The target is a DUF5655 domain-containing protein. Its binding site spans several strands and neighboring loops, where tryptophans and prolines lie among lysines and arginines.

Target sequence: MTDSAEASLELIIERIEREYSNFSVSSRWGRRQLMLDRKMFATFSELDMSFKLGEDQLRQAYSIDGAETWNPKGRKNPPRSWVMVPVSQNRHWMPLALEAAEYLSKSGS

The starting binder is a helical miniprotein of 66 residues: MSRELLRRLLEFMERNSQSLSYREGRRELERWLRENGPSPEERRAFERMFEEQAFGPGMLDEFEDD

Predicted complex (target, then binder):
Amino acid sequence: MTDSAEASLELIIERIEREYSNFSVSSRWGRRQLMLDRKMFATFSELDMSFKLGEDQLRQAYSIDGAETWNPKGRKNPPRSWVMVPVSQNRHWMPLALEAAEYLSKSGS
Amino acid sequence: MSRELLRRLLEFMERNSQSLSYREGRRELERWLRENGPSPEERRAFERMFEEQAFGPGMLDEFEDD
């Protein structure tokens, strides 16, 4: 298990739990899904995390080395609202997770 | 859709979802589908159910909706 990746995720979960009473995490097939009211805003694997962001934060996230549109199904035109950030850049995961949670919380009413 | 095949699929996923990665799960699902012989329609539904577990509820709507 990648110690750095799991440690980063544990801190993110602890931080979000304190702020959002509707937060939950599920784990299946080697992935964890971070959710508000059962709607996913981020997902984790040992290799990367992906985040659903608004336009401004998404554009900024693409400046991170190795970041790319999350395209788990290999589609020609994947939705562009999800960015994948590799574990080599995991120092960015916490702020992106907070941004993604905030974005979902403002749009989920 | 066959209720018995659906029950077997759910059992397959329950047995394996905590121990296999996505790639391993995909491979085992393909083997399971060959062994159980679902109709083409059932196969598509079962594959969708697996993907929904792996990527979270509602995620597939994002990839299918405009």

However reasonable they seem, the structures and binding effects described here are computed, and none is measured. Each trial is made from the running best, initially the starting design, and compared with it.

## Trial 1: Positions 17 and 53

What happens when S17M and Q53F make two polar binder positions hydrophobic? Predicted binding is greatly reduced. Ser17 in helix 1 and Gln53 in helix 3 each rest against target Arg28 and hydrogen bond to target Trp29, the serine through its backbone. The variant cannot be placed reliably. Larger side chains may crowd this patch, but either change could be responsible.

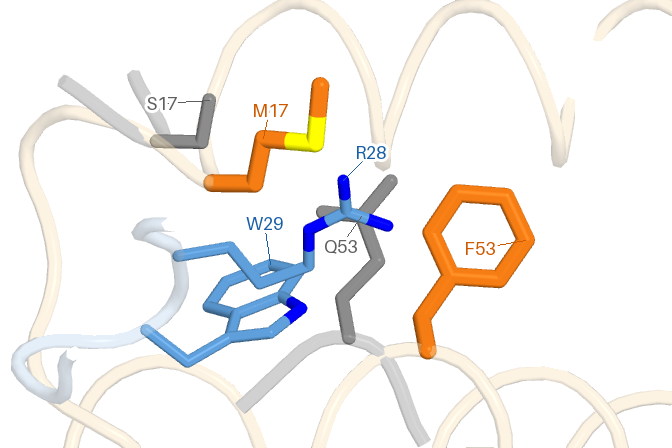
S17M and Q53F, with old side chains in gray and new ones in orange, beside target Arg28 and Trp29 in blue. Here and below, any dashes link polar atoms that lie close in one sampled model; the text goes by what most predictions agree on, which may be fewer bonds.

## Trial 2: Positions 59 and 64

Do the conservative changes M59L and E64D matter? Predicted binding is essentially unchanged. In helix 4, Leu59 keeps methionine's contacts with target Trp70 and Trp82 but loses target Met40, suggesting that a shorter hydrophobic group suffices. In the binder's tail, Asp64 only grazes target Arg75, as glutamate does. The starting design stays.

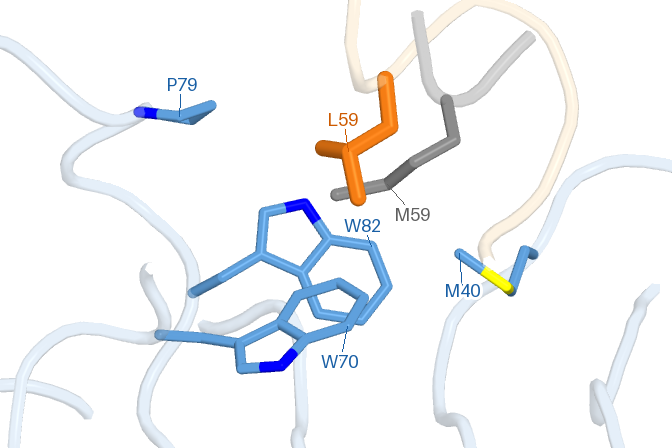
M59L with target Met40, Trp70, Pro79 and Trp82.

## Trial 3: Positions 21 and 63

How does the binder fare with S21N and F63L? It is superior by the score, and both changes enter the running best. Loop residue 21 brushes target Trp29 and Gly30 before and after. In the tail, Leu63 keeps phenylalanine's contacts with target Pro72 and Pro79 while trading target Arg75 for Lys73. Leucine may fit this proline-rich loop more comfortably, though its effect is not isolated.

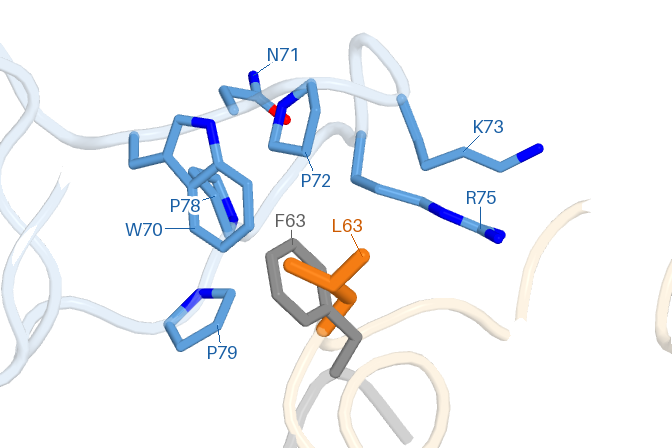
F63L beside target residues including Pro72, Lys73, Arg75 and Pro79.

## Trial 4: Positions 20 and 64

What follows from L20W and E64L? The pair is predicted to destabilize the complex. The binder's new Trp20 lies against target Trp29, as leucine does, and adds a backbone hydrogen bond to target Gly30. Binder residue 64 moves from target Asn77 to Lys73. These contacts do not explain the decline.

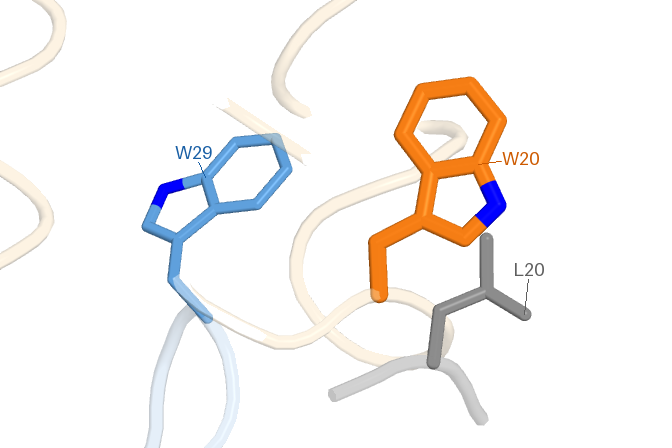
L20W next to target Trp29.

## Trial 5: Positions 16 and 64

What do N16E and E64D do together? They make the design far inferior by the score. Residue 16 in helix 1 still touches target Trp29, and binder Asp64 exchanges contact with target Asn77 for a salt bridge to Lys73. Contacts with target Gln33 and Pro79 also appear, so the interface offers no clear explanation. Because E64D is tolerated in trial 2, the new charge beside target Trp29 is the likelier cause.

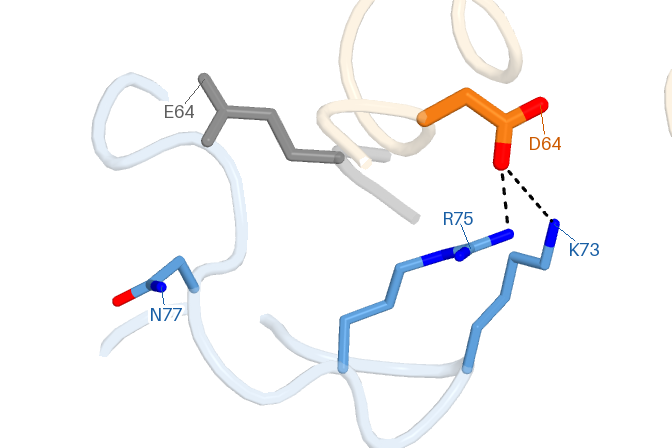
E64D with target Lys73, Arg75 and Asn77.

## Trial 6: Positions 60 and 64

Do L60I and E64Q shift the balance? They leave predicted binding about the same and are not kept. Residue 60 in helix 4 loses a faint contact with target Arg75. Binder Gln64 leaves target Asn77 to hydrogen bond with that arginine, which also bonds to the backbone of binder Leu63. These probably exposed bonds may gain little over bonds to water.

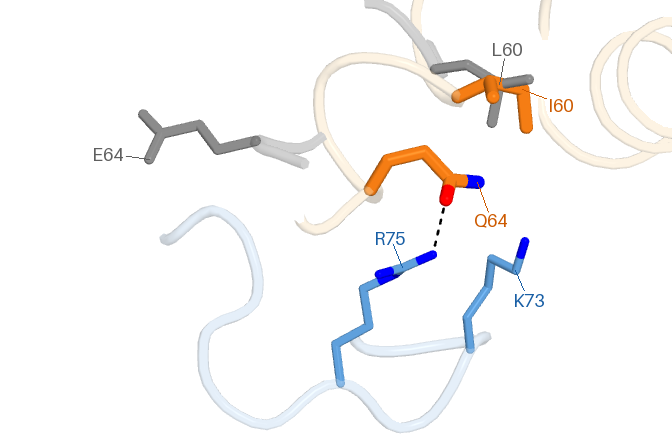
E64Q and L60I near target Lys73 and Arg75, with the old binder laid onto the new pose.

## Trial 7: Positions 55 and 62

What is the effect of F55M with E62K? Predicted binding is reduced. In helix 3, Met55 retains target Arg31, Trp70 and Pro72 but loses Lys73. In helix 4, Lys62 finds no steady partner, giving up glutamate's salt bridge to target Lys52 and hydrogen bond to target Trp82. The binder shifts, gaining contacts with target Gln33 and Pro72 while its Leu63 leaves target Pro79. Charge repulsion is a plausible cause, although losing the aromatic ring may contribute.

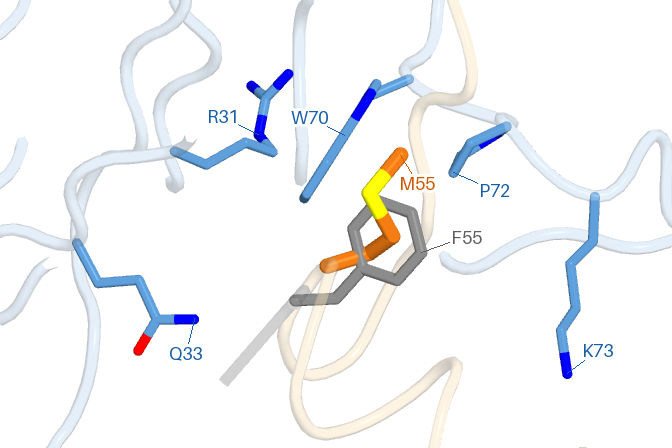
F55M among target Arg31, Gln33, Trp70, Pro72 and Lys73.

## Trial 8: Positions 18 and 21

How does the binder's first loop respond to Q18E and N21F? The changes are predicted to destabilize the complex severely. Beforehand, binder Gln18 hydrogen bonds to the backbone of target Ser27, and binder Asn21 skims target Trp29 and Gly30. Afterward, no dependable binding arrangement emerges. Glutamate cannot donate a hydrogen bond as glutamine can, and phenylalanine might distort the loop, so either could be at fault.

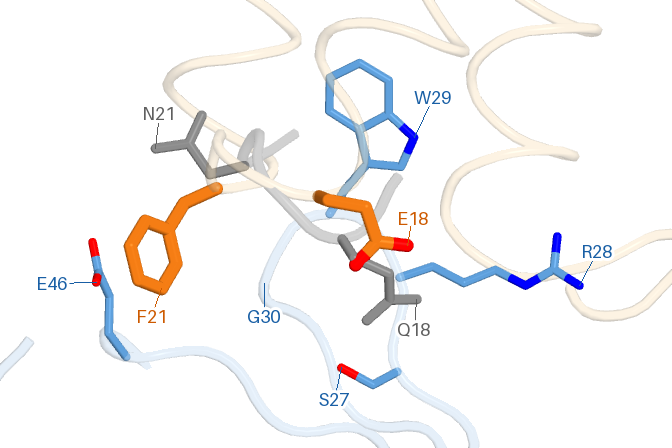
N21F and Q18E with target Ser27, Arg28, Trp29, Gly30 and Glu46.

## Trial 9: Positions 25 and 59

Where do G25E and M59F lead? Predicted binding is sharply reduced, and the binder's placement becomes uncertain. In the running best, Gly25 in helix 2 just reaches target Trp29, while binder Met59 sits against target Met40, Trp70 and Trp82. A charged side chain may not fit where glycine has none, but this trial cannot separate that from the ring at 59.

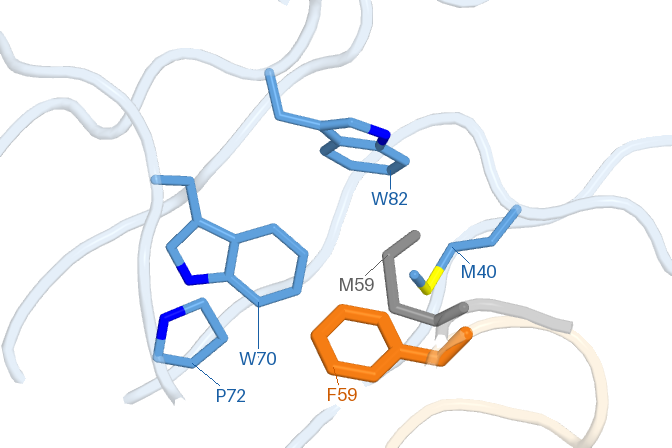
M59F near target Met40, Trp70, Pro72 and Trp82, with the variant laid onto the earlier design's pose.

## Trial 10: Positions 58 and 59

What comes of G58D and M59Y in helix 4? Predicted binding is improved, and both changes join the running best. Binder Tyr59 gives up target Met40 but keeps Trp70 and Trp82, adds Pro72 and Pro79, and hydrogen bonds to the Trp70 backbone. Binder Asp58 lightly meets target Lys39 and Met40, where glycine has no steady contact. Elsewhere, binder Gln53 gains a backbone bond to target Gln33, and binder Glu62 reaches target Pro79 and Ser81. An aromatic ring plausibly suits these tryptophans and prolines, though the credit belongs to the pair.

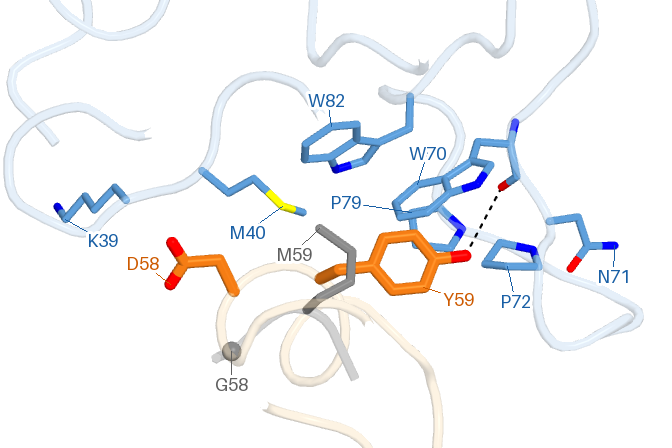
M59Y and G58D with target residues including Lys39, Met40, Trp70, Pro72, Pro79 and Trp82.

## Trial 11: Position 17

Does removing a hydroxyl through S17A make a difference? Predicted binding is practically unchanged, and serine stays. Binder Ala17 preserves both the packing against target Arg28 and Trp29 and the backbone bond to the latter. The hydroxyl appears dispensable in this design.

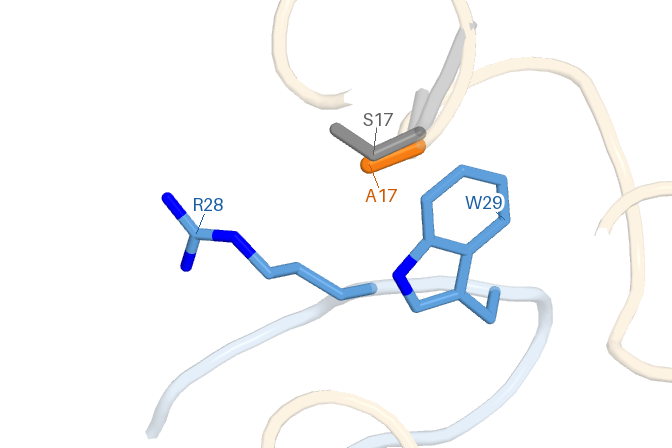
S17A beside target Arg28 and Trp29.

## Trial 12: Position 53

What does a negative charge from Q53D do in helix 3? It is predicted to stabilize the complex, giving a new running best. Binder Asp53 maintains glutamine's contacts with target Arg28, Trp29 and Gln33 and adds a salt bridge to the arginine. Meanwhile, binder Phe55 loses target Arg31, and binder Tyr59 loses its hydrogen bond to target Trp70. The charge pairing probably outweighs both losses.

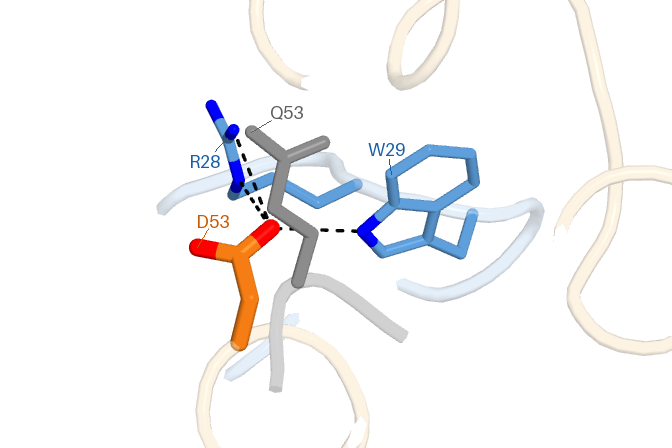
Q53D with target Arg28 and Trp29.

## Trial 13: Positions 12 and 64

How do F12W and E64P compare with the running best? The variant is inferior by the score. Trp12 in helix 1 meets target Trp29 more fully than phenylalanine does. Binder Pro64, however, loses the backbone bond to target Arg75 and only grazes Asn77, while binder Leu63 parts from target Lys73. Proline's restricted backbone may reshape the tail, although the tryptophan could also carry a cost.

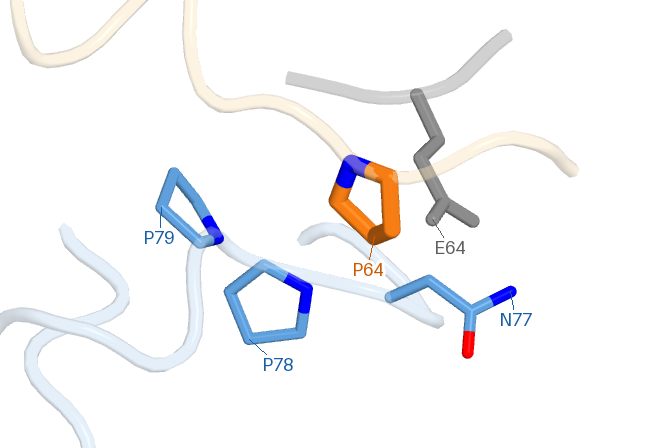
E64P near target Asn77, Pro78 and Pro79.

## Trial 14: Positions 17 and 64

And if E64P accompanies S17A? Predicted binding is reduced. Binder Ala17 keeps its packing and backbone bond but lacks the hydrogen bond that serine now makes to target Arg28. Binder Pro64 settles against target Asn77, and the tail again loses its links to target Arg75 and Lys73. Two declines with proline, together with alanine's earlier neutrality, point toward E64P.

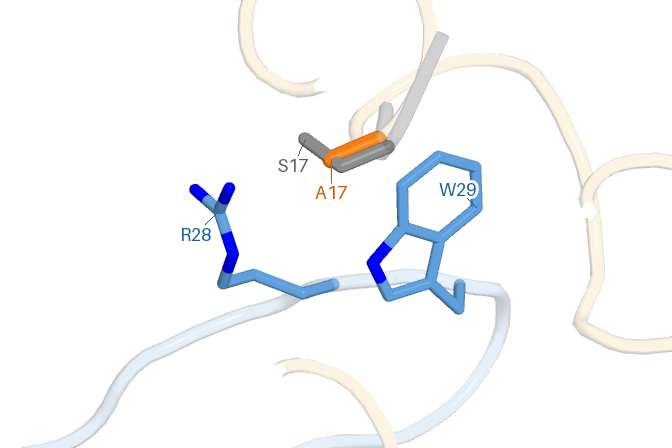
S17A alongside target Arg28 and Trp29.

## Trial 15: Position 50

What happens when F50H exchanges one ring for another in helix 3? The design is far inferior by the score. Binder Phe50 lies against target Trp29, whereas the histidine variant has no trustworthy docked position. A smaller, more polar ring probably covers the tryptophan poorly and may also disturb the binder's own packing.

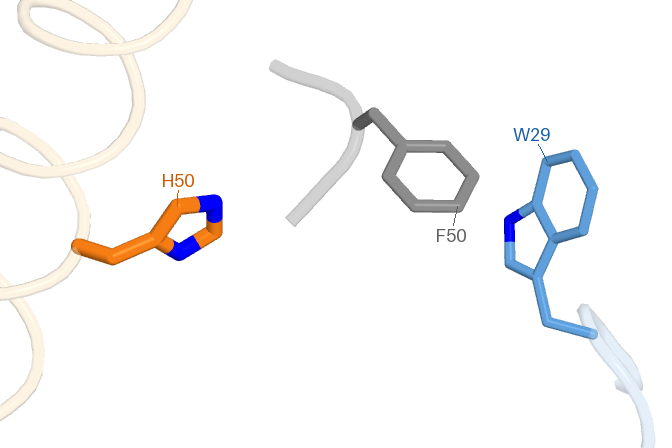
F50H by target Trp29, with the variant laid onto the earlier design's pose.

## Trial 16: Position 51

How does E51L, also in helix 3, play out? It is predicted to destabilize the complex strongly. Binder Glu51 forms a salt bridge with target Lys73, which leucine can only lean against, and binder Leu63 loses that lysine too. The negative charge seems to help hold this target loop in place.

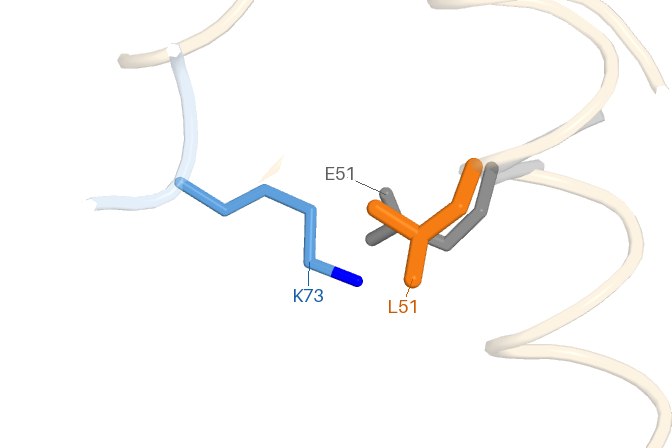
E51L next to target Lys73.

## Trial 17: Position 62

What results when E62Q turns an acid into an amide? Predicted binding is reduced. Binder Gln62 keeps the contacts with target Pro79 and Ser81 and adds a hydrogen bond to target Trp82, but the salt bridge to target Lys52 disappears. Since the two side chains are similar in size, charge is the likely reason, consistent with trial 7.

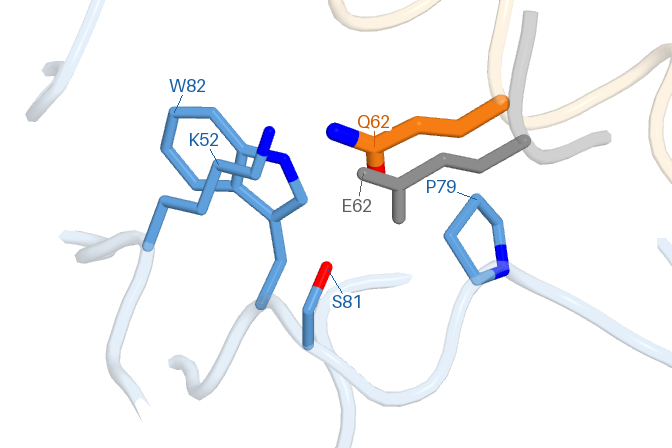
E62Q with target Lys52, Pro79, Ser81 and Trp82.

## Trial 18: Position 50

How does an aliphatic side chain, F50L, perform? Predicted binding is greatly reduced. Binder Leu50 still touches target Trp29, and binder Leu63 loses target Lys73, which hardly accounts for so large a drop. Taken with the histidine result, this suggests that the position needs a broad, nonpolar ring.

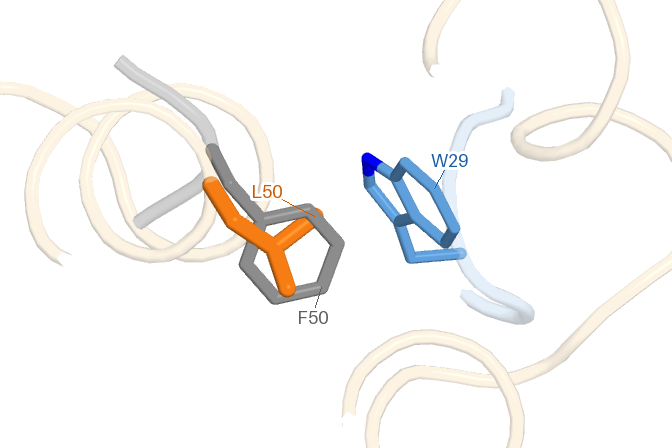
F50L beside target Trp29.

## Trial 19: Positions 20 and 64

What do the positive charges of L20K and E64R bring? Predicted binding is roughly unchanged, and neither is kept. Binder Lys20 only brushes target Trp29 and Gly30, where leucine rests against the tryptophan. Binder Arg64 loses the backbone bond to target Arg75 and has no lasting partner. Neither contact seems essential, so proline's apparent cost at 64 probably involves more than that bond.

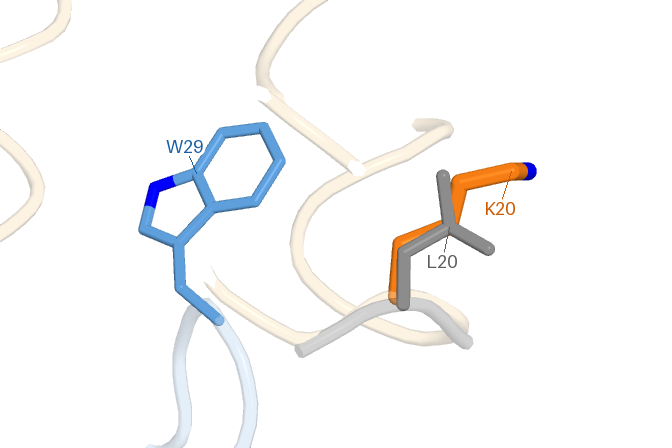
L20K near target Trp29.

## The resulting design

The overall best comes from trial 12 and carries S21N, Q53D, G58D, M59Y and F63L. It is far superior to the start by the score, and its interface is predicted with confidence.

Final sequence: MSRELLRRLLEFMERNSQSLNYREGRRELERWLRENGPSPEERRAFERMFEEDAFGPDYLDELEDD

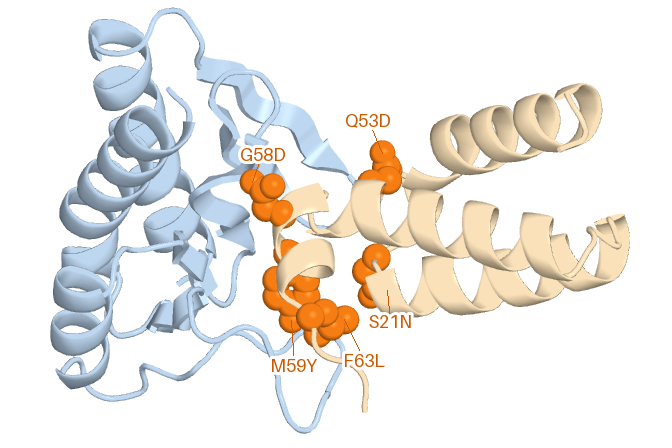
The whole final complex, with the target in pale blue, the binder in pale orange and side chains that differ from the start as orange spheres.

## What this target wants

The predictions favor a binder that grips two patches. At the first, target Trp29 is surrounded by binder Met13, Asn16, Ser17, Leu20 and Phe50, with backbone bonds from binder Ser17 and Tyr22. Phenylalanine is strongly preferred at 50, while serine or alanine can serve at 17. At the second, binder Phe55, Tyr59 and Leu63 cover the surface around target Trp70, Pro72, Pro79 and Trp82. Two aromatic rings and a leucine are favored here, though that evidence comes from paired changes.

Around these patches, the predictions favor acids facing the target's basic residues: binder Glu51 with target Lys73, binder Asp53 with target Arg28, and binder Glu62 with target Lys52. Each pairing is supported by a single change.

The predictions disfavor removing those charges, replacing binder Phe50 with histidine or leucine, and probably placing proline at the otherwise fairly tolerant position 64. Paired changes also suggest caution with bulky groups at binder positions 17, 21 and 53, and with glutamate at 16, 18 or 25, near the target's Trp29 loop.